# Reshaping a minibinder for a HicA family toxin

The surface this binder covers is a patchwork of loops and helix. One part carries glycines, histidines and lysines, another is a loop rich in hydrophobic side chains, and beside that lies a helical face. It belongs to a Mesorhizobium HicA family toxin, from a type II toxin-antitoxin system, and the binder is a miniprotein of 82 residues.

Target sequence: MPLIETNTRKIVTRLLRDGWVNVGGGKHEKYEHPERPEIMIIVPRHREQSPGVARSIARLAGWI

Starting binder sequence: STITQTVNIKDFIKAAKKKGKSESEAIAALRRYGKRKGDSYEFTMEADGNTAILDGLPFTYDDENDVDDMVDVAFAAAKLNQ

The two are predicted to dock like this:
Amino acid sequence: MPLIETNTRKIVTRLLRDGWVNVGGGKHEKYEHPERPEIMIIVPRHREQSPGVARSIARLAGWI
Amino acid sequence: STITQTVNIKDFIKAAKKKGKSESEAIAALRRYGKRKGDSYEFTMEADGNTAILDGLPFTYDDENDVDDMVDVAFAAAKLNQ
């Protein structure tokens, strides 16, 4: 029963802890990982992410 | 499935310049990944849920993705495939 985190602050905290680096961005924050150059994670500007976006982030980050 | 993202040429160049790219580099990225449609370029990409892929680079997307996102994705994809 995997729970997928949807709270943006918690998502970003975990991304940063896992070594993802905020590489800037305009309206949306973008994250890259030095060990995973083939992936870009874009975090929409919402307090809570939709289930689909949260799942995409979790999959790209390797959490699921 | 297949999604499309359309970006205005002048907006794309402006966003790319803010990130330290030249106008010629911005135009090259547009021509590499998009198809010209009037004053815009159209990017056609495969997607699964809220994950799209440009030239082997998966990224998060939704209906709020904008020209700044496509600039970043396009240059990241180009760098990946150097």
């Amino acid at each position: 029963m995997p729970l997928i985190e949807t709270n943006t602050r918690k998502i970003v905290t975990r991304l940063l802890r896992d070594g993802w680096v905020n590489v800037g961005g305009g309206k949306h924050e973008k994250y890259e990982h030095p060990e995973r150059p083939e992936i870009m994670i874009i975090v929409p500007r919402h307090r809570e992410q939709s289930p689909g976006v949260a799942r995409s982030i979790a999959r790209l980050a390797g959490w699921i | 499935s297949t999604i499309t993202q359309t970006v205005n040429i002048k907006d794309f160049i402006k966003a790319a310049k803010k990130k330290g790219k030249s106008e010629s580099e911005a135009i090259a990225a547009l021509r590499r990944y998009g198809k010209r449609k009037g004053d815009s370029y159209e990017f056609t990409m495969e997607a699964d849920g809220n994950t799209a892929i440009l030239d082997g680079l998966p990224f998060t997307y939704d209906d709020e993705n904008d020209v700044d996102d496509m600039v970043d994705v396009a240059f990241a994809a180009a760098k990946l495939n150097q």

All structures and outcomes here are computed, and none is measured in a laboratory. Each mutant is built from and compared with the template, meaning the best design up to that point. Replacements are always in the binder.

## M45A

Binder Met45, in strand 3, has no lasting contact with the target. True or false: M45A changes predicted binding very little.

False; predicted binding deteriorates. Ala45 also stays clear of the target, and the contacts do not explain the decline. Methionine may help support the binder's own fold.

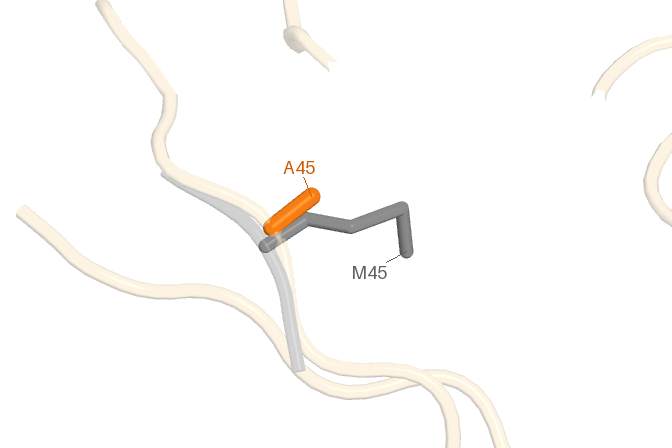
M45A, with no target residue near enough to draw; in close-ups the old side chain is gray, the new one orange and target residues blue. These views use one predicted model apiece and draw its polar contacts as dashes; the description keeps to bonds found in a majority of the models.

## I3V and D72S

Binder Ile3, in strand 1, is away from the interface. Asp72, in helix 3, lies against target Lys30 and Met40 and forms a salt bridge with the lysine. What's the predicted outcome of I3V with D72S?

An improvement, and this mutant becomes the template. Ser72 touches both target residues without the salt bridge, while Val3 touches none. A small neutral side chain may sit more comfortably beside hydrophobic Met40, though neither replacement is tested alone.

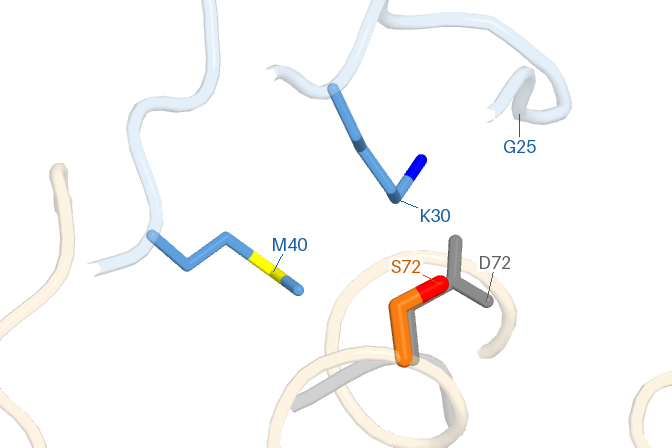
D72S with target Gly25, Lys30 and Met40.

## K19F and V73A

Binder Lys19, in helix 1, grazes target Gly25, and Val73, in helix 3, grazes target Met40 and Ile42. Should I expect K19F with V73A to leave binding intact, or change it?

Expect a large change for the worse. Phe19 settles against Gly25, Ala73 only skims Met40, and binder Asp68 loses its salt bridge to target Lys30. Either replacement could unsettle the seating of helix 3.

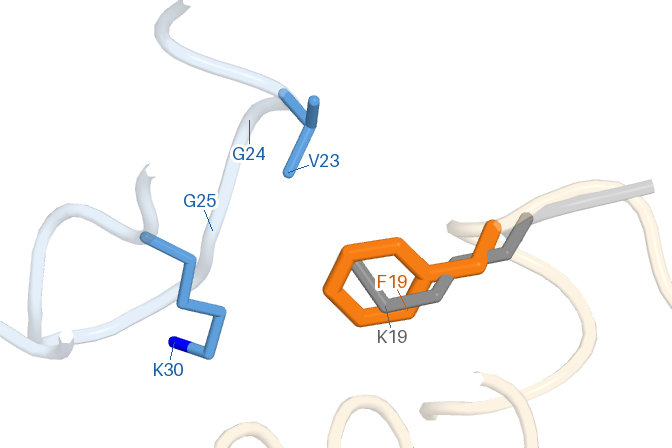
K19F with target Val23, Gly24, Gly25 and Lys30.

## T60V and S72D

Binder Thr60, in strand 5, touches target Ile42 and hydrogen-bonds to its backbone. Ser72 rests on target Lys30 and Met40. If we swap in T60V and S72D, does the modelled binder hold on any differently?

Yes, its predicted hold weakens. Val60 meets target Ile41, Ile42, Ser56 and Ile57 but has no hydroxyl for the hydrogen bond, and Asp72 restores the Lys30 salt bridge. The result fits a preference for serine at 72, although the valine may share the blame.

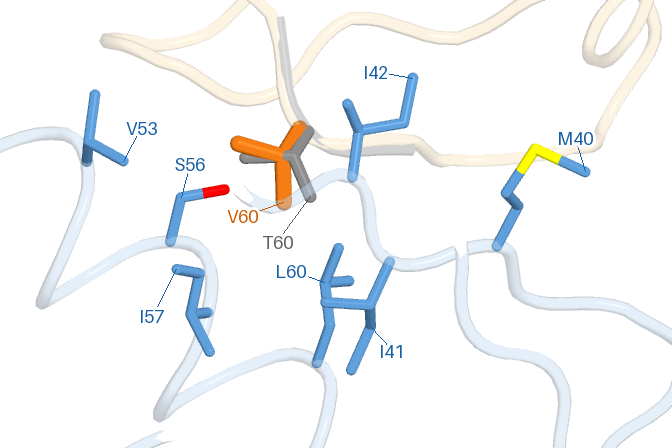
T60V with target Met40, Ile41, Ile42, Val53, Ser56, Ile57 and Leu60.

## D69M

Binder Asp69, in helix 3, hydrogen-bonds to target His28, forms a salt bridge with Lys30 and touches Ile42. In predicted binding, is D69M an improvement or a regression?

A large regression. Met69 retains only the Ile42 contact, and binder Glu64 and Asp68 lose their hydrogen bonds to the target as well. Binder Asp66 picks up His28, evidently without compensating. The carboxylate at 69 probably anchors this polar region in a way that a hydrophobic chain cannot.

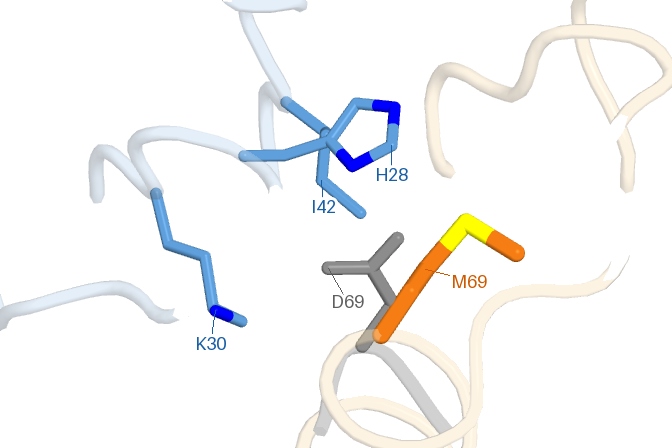
D69M with target His28, Lys30 and Ile42.

## N50F and V73L

Binder Asn50, in a loop, lies against target Gly52 and Val53, and its backbone hydrogen-bonds to Ser56. Val73 brushes target Met40 and Ile42. True or false: N50F with V73L changes predicted binding very little.

False; predicted binding deteriorates sharply. Phe50 loses touch with the target, Leu73 only brushes Ile42, and the hydrogen bonds from binder Glu64 and Asp68 disappear. The rigid ring or the longer leucine may push the binder out of position.

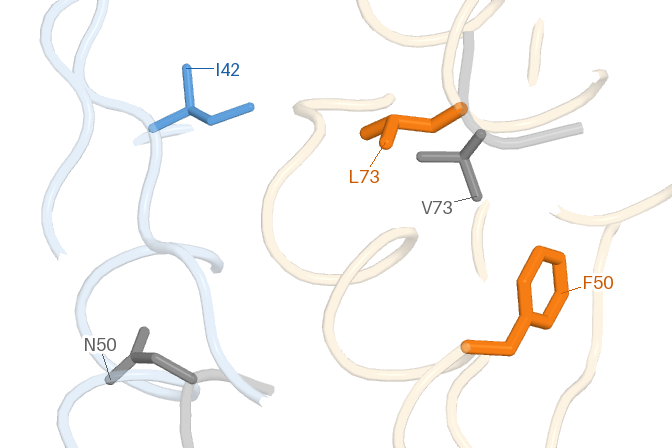
N50F and V73L with target Ile42, the template overlaid on the mutant's pose.

## A47P

Binder Ala47 sits in strand 3 and makes no regular contact with the target. What's the predicted outcome of A47P?

A large reduction, and the mutant cannot be placed on the target with confidence. Proline restricts the backbone and lacks the amide hydrogen used in strand pairing, so it plausibly disrupts the binder's sheet.

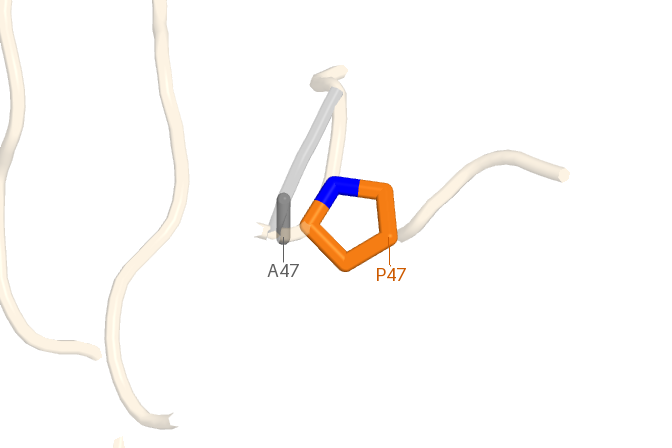
A47P overlaid on the template's pose, with no target residue near enough to draw.

## D69N and V73T

Binder Asp69 engages target His28, Lys30 and Ile42, while Val73 lightly touches target Met40 and Ile42. Should I expect D69N with V73T to leave binding intact, or change it?

Expect it to become much worse, with no reliable bound arrangement. Both replacements roughly preserve shape, but one removes a charge and the other makes a hydrophobic position polar. The charge is a natural suspect after D69M, yet every mutant altering Val73 also fares badly.

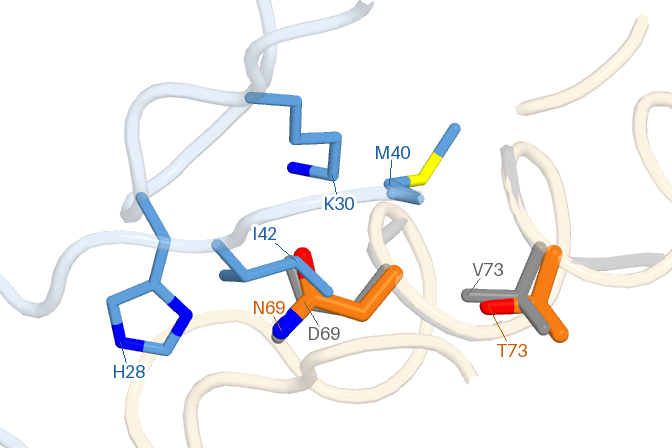
D69N and V73T overlaid on the template's pose, with target His28, Lys30, Met40 and Ile42.

## D62E

Binder Asp62, in the loop after strand 5, rests against target Val53. If we swap in D62E, does the modelled binder hold on any differently?

Yes, it is predicted to hold less well. Glu62 keeps Val53, reaches target Pro44 and hydrogen-bonds to His46, while binder Glu64 loses its own bond to that histidine. The longer acid seems to displace its neighbor from a useful interaction.

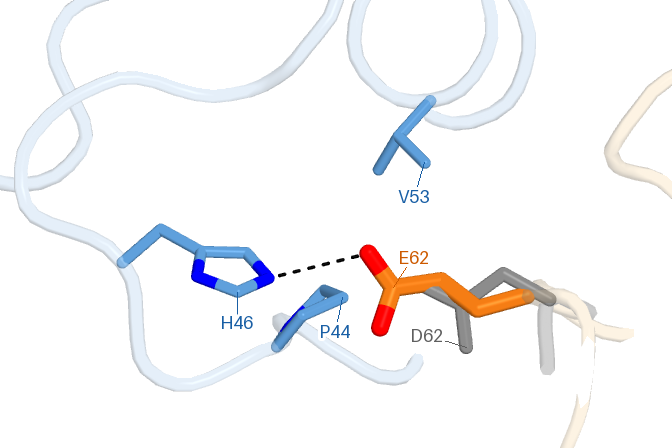
D62E with target Pro44, His46 and Val53.

## D48E and D62T

Binder Asp48, in strand 3, stays off the target, and Asp62 touches target Val53. In predicted binding, is D48E with D62T an improvement or a regression?

An improvement, so both replacements join the template. Glu48 remains out of contact, Thr62 only skims target Pro44 and Val53, and binder Asn50 gains a hydrogen bond to the Val53 backbone. A short neutral residue at 62 may suit these nonpolar neighbors, but D48E could also contribute.

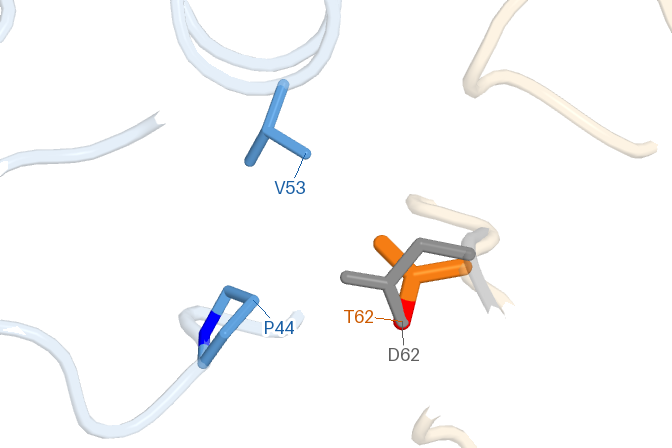
D62T with target Pro44 and Val53.

## E64L and D68T

Binder Glu64, in a loop, hydrogen-bonds to target His46. Asp68, in helix 3, lies along target Gly25 and Gly26, hydrogen-bonds to the Gly26 backbone and pairs with Lys30. True or false: E64L with D68T changes predicted binding very little.

False; predicted binding falls steeply. Leu64 drops out of contact, Thr68 only grazes Gly26 and Lys30, and binder Asn50 loses its bond to target Val53. Losing these polar links together is a likely cause, though the share of each is unknown.

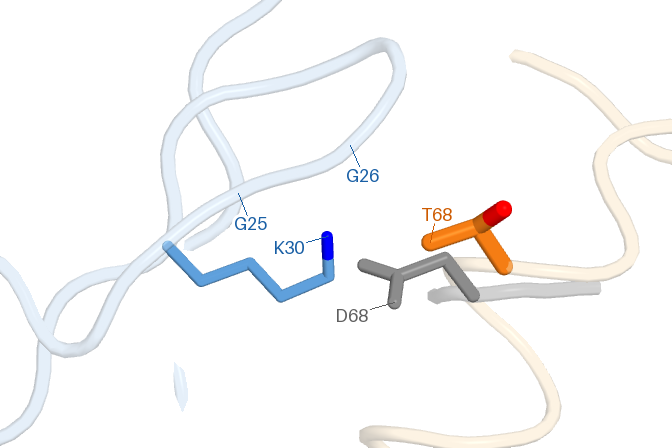
D68T with target Gly25, Gly26 and Lys30.

## P58Q

Binder Pro58, in strand 5, touches target Leu60 and shares a backbone hydrogen bond with Met40. What's the predicted outcome of P58Q?

An improvement, making this the template. Gln58 keeps those contacts and adds a backbone bond with target Glu38, while binder Thr60 gains one with Met40. Unlike proline, glutamine has a backbone amide hydrogen to donate, which probably lets the strand pair more fully with the target.

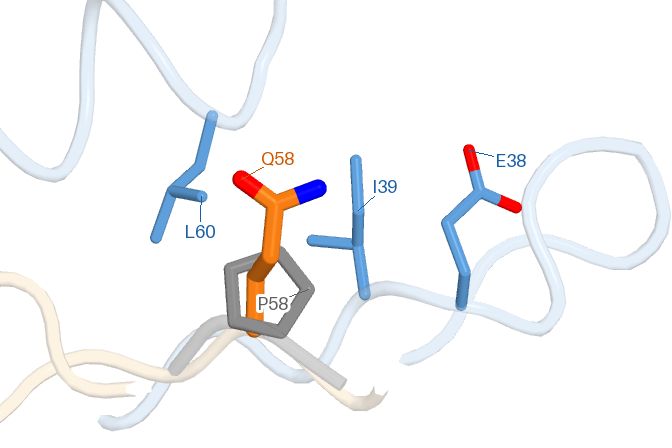
P58Q with target Glu38, Ile39 and Leu60.

## N65T and L80D

Binder Asn65, in a loop, brushes target His28 and Ile42. Leu80, late in helix 3, touches target Pro37 and Glu38. Should I expect N65T with L80D to leave binding intact, or change it?

Expect it to stay about intact; the template is unchanged. Thr65 loses the faint contacts, and Asp80 touches the same residues as leucine. An acid is tolerated even beside Glu38, perhaps because this edge is open to water.

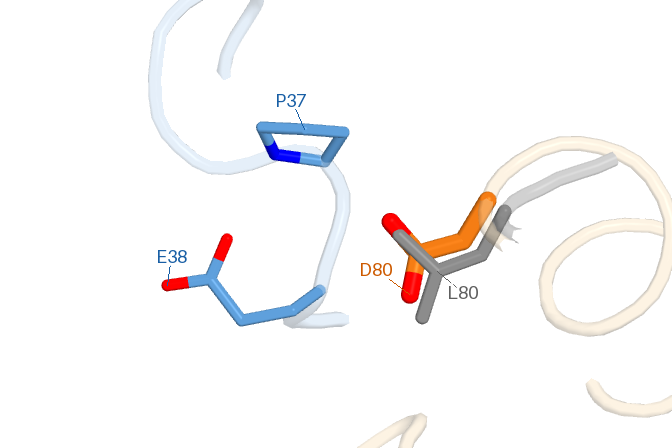
L80D with target Pro37 and Glu38.

## L57M

Binder Leu57, in strand 5, lies against target Glu38 and Ile39. If we swap in L57M, does the modelled binder hold on any differently?

Not really; predicted binding is much as before, and leucine stays. Met57 additionally reaches target Pro37 and Met40. The broader contact brings no clear gain, suggesting that either hydrophobic side chain covers this spot adequately.

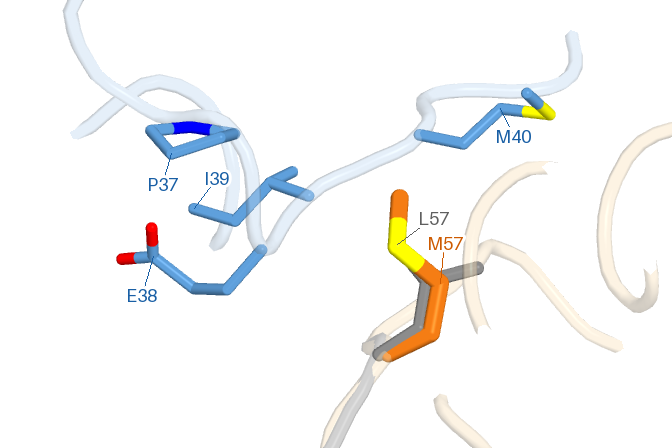
L57M with target Pro37, Glu38, Ile39 and Met40.

## K19H and A76W

Binder Lys19 grazes target Gly25, and Ala76, in helix 3, grazes target Glu32 and Met40. In predicted binding, is K19H with A76W an improvement or a regression?

A regression. His19 makes no lasting contact. Trp76 presses against Glu32 and Met40 and hydrogen-bonds to the target Pro37 backbone, but binder Asn50 loses its bond to target Val53. The bulky ring may shift the binder, or Lys19 may matter, since both mutants lacking it decline.

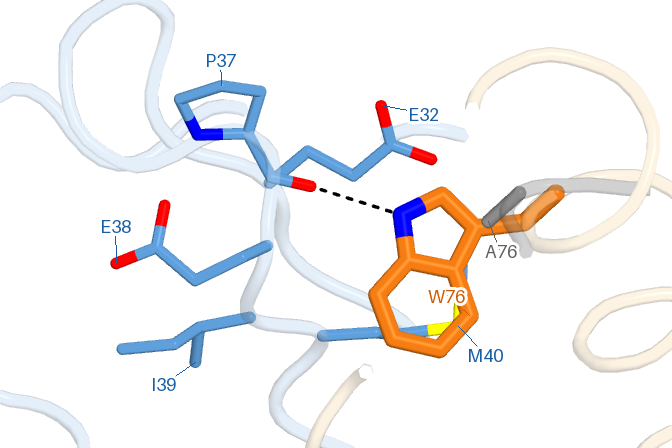
A76W with target Glu32, Pro37, Glu38, Ile39 and Met40.

## Q58R and T60I

Binder Gln58 pairs through its backbone with target Glu38 and Met40 and touches Leu60. Binder Thr60 hydrogen-bonds to the backbones of target Met40 and Ile42. True or false: Q58R with T60I changes predicted binding very little.

True, and the template stays. Arg58 preserves the contacts of glutamine. Ile60 gives up the hydrogen bonds but nestles among target Ile41, Ile42, Ser56, Ile57 and Leu60. Hydrophobic contact may offset the loss, so the threonine hydroxyl appears dispensable in this combination.

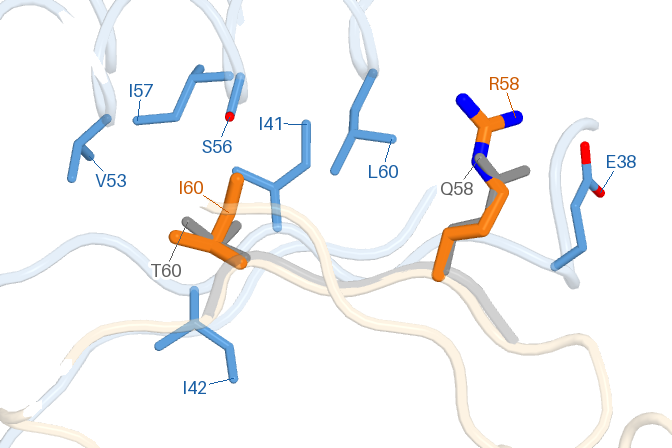
Q58R and T60I with target Glu38, Ile41, Ile42, Val53, Ser56, Ile57 and Leu60.

## T60Y and D66N

Binder Thr60 touches target Ile42 and bonds to the Met40 and Ile42 backbones. Binder Asp66, in a loop, skims target Lys27 and His28. What's the predicted outcome of T60Y with D66N?

A large reduction. Tyr60 loses the hydrogen bonds and lies against target Ile42, Pro44, Val53 and Ser56, while Asn66 touches Lys27. Binder Asn50 comes away from target Gly52 and Val53. Tyrosine may be too large for a space that accepts isoleucine, though the lost charge at 66 could matter too.

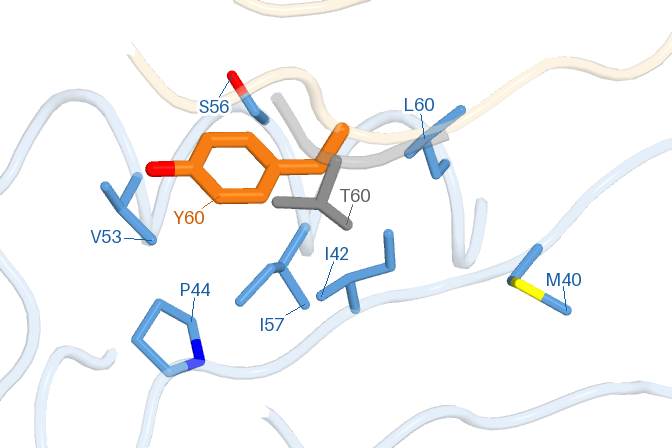
T60Y with target Met40, Ile42, Pro44, Val53, Ser56, Ile57 and Leu60.

## L57I and D68L

Binder Leu57 touches target Glu38 and Ile39. Asp68 lies along target Gly25 and Gly26, with polar links to Gly26 and Lys30. Should I expect L57I with D68L to leave binding intact, or change it?

Expect it to remain essentially intact, so the template stands. Ile57 keeps only Glu38, and Leu68 only Gly25. The polar links at 68 thus seem optional. That casts suspicion on E64L in the earlier E64L and D68T mutant, although threonine might simply suit helix 3 less well than leucine.

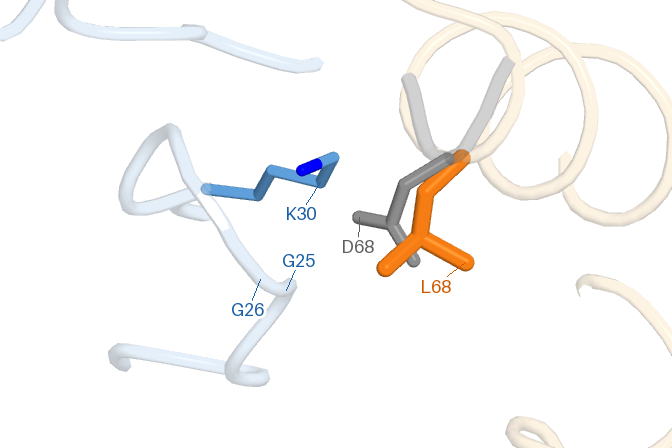
D68L with target Gly25, Gly26 and Lys30.

## N50M and Q58K

Binder Asn50 touches target Gly52 and Val53 and hydrogen-bonds to Val53 and Ser56. Gln58 pairs with the target backbone at Glu38 and Met40 and touches Leu60. If we swap in N50M and Q58K, does the modelled binder hold on any differently?

Not appreciably in the prediction, and neither replacement is kept. Met50 loses only the hydrogen bond to Val53. Lys58 keeps the backbone pairing but leaves target Leu60, which binder Thr51 now touches. Both positions seem to work largely through their backbones.

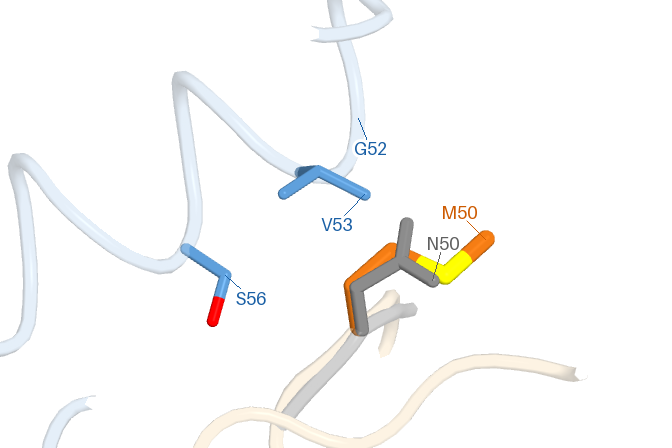
N50M with target Gly52, Val53 and Ser56.

## The resulting design

The best design overall is the P58Q mutant, which also carries I3V, D48E, D62T and D72S. Its predicted binding is far better than that of the starting binder, and its interface is modelled with confidence.

Final binder sequence: STVTQTVNIKDFIKAAKKKGKSESEAIAALRRYGKRKGDSYEFTMEAEGNTAILDGLQFTYTDENDVDDMVSVAFAAAKLNQ

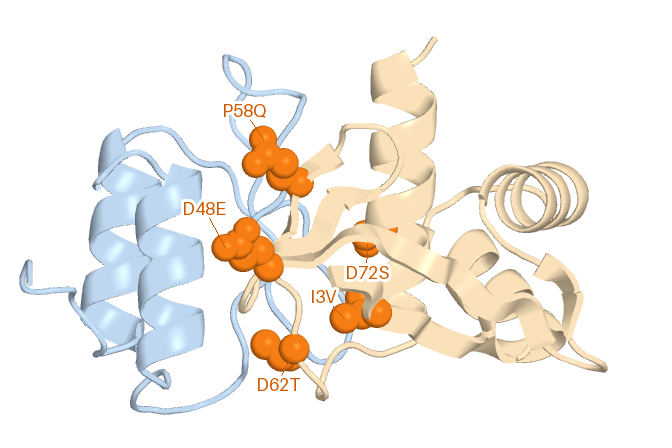
The final complex, with the target pale blue, the binder pale orange and side chains that differ from the start as orange spheres.

## What this target asks of a binder

The predictions favor a binder strand that pairs with the target backbone around Glu38 and Met40. Binder position 58 does well with glutamine, and apparently arginine or lysine, in place of proline. Position 60 suits threonine or isoleucine, and 57 accepts several aliphatic side chains. Against the target helix, asparagine or flexible methionine serves at 50.

On the polar side, the predictions favor Asp69 facing target His28 and Lys30, and probably Glu64 facing His46. Small neutral residues at 62 and 72 appear in the improved designs, while 68 and 80 tolerate quite different chemistry.

They argue against a hydrophobic residue at 69, glutamate at 62, proline at 47 and alanine at 45. With less certainty, because these replacements come in pairs, they also discourage altering Lys19 or Val73 and placing large aromatic rings at 50, 60 or 76.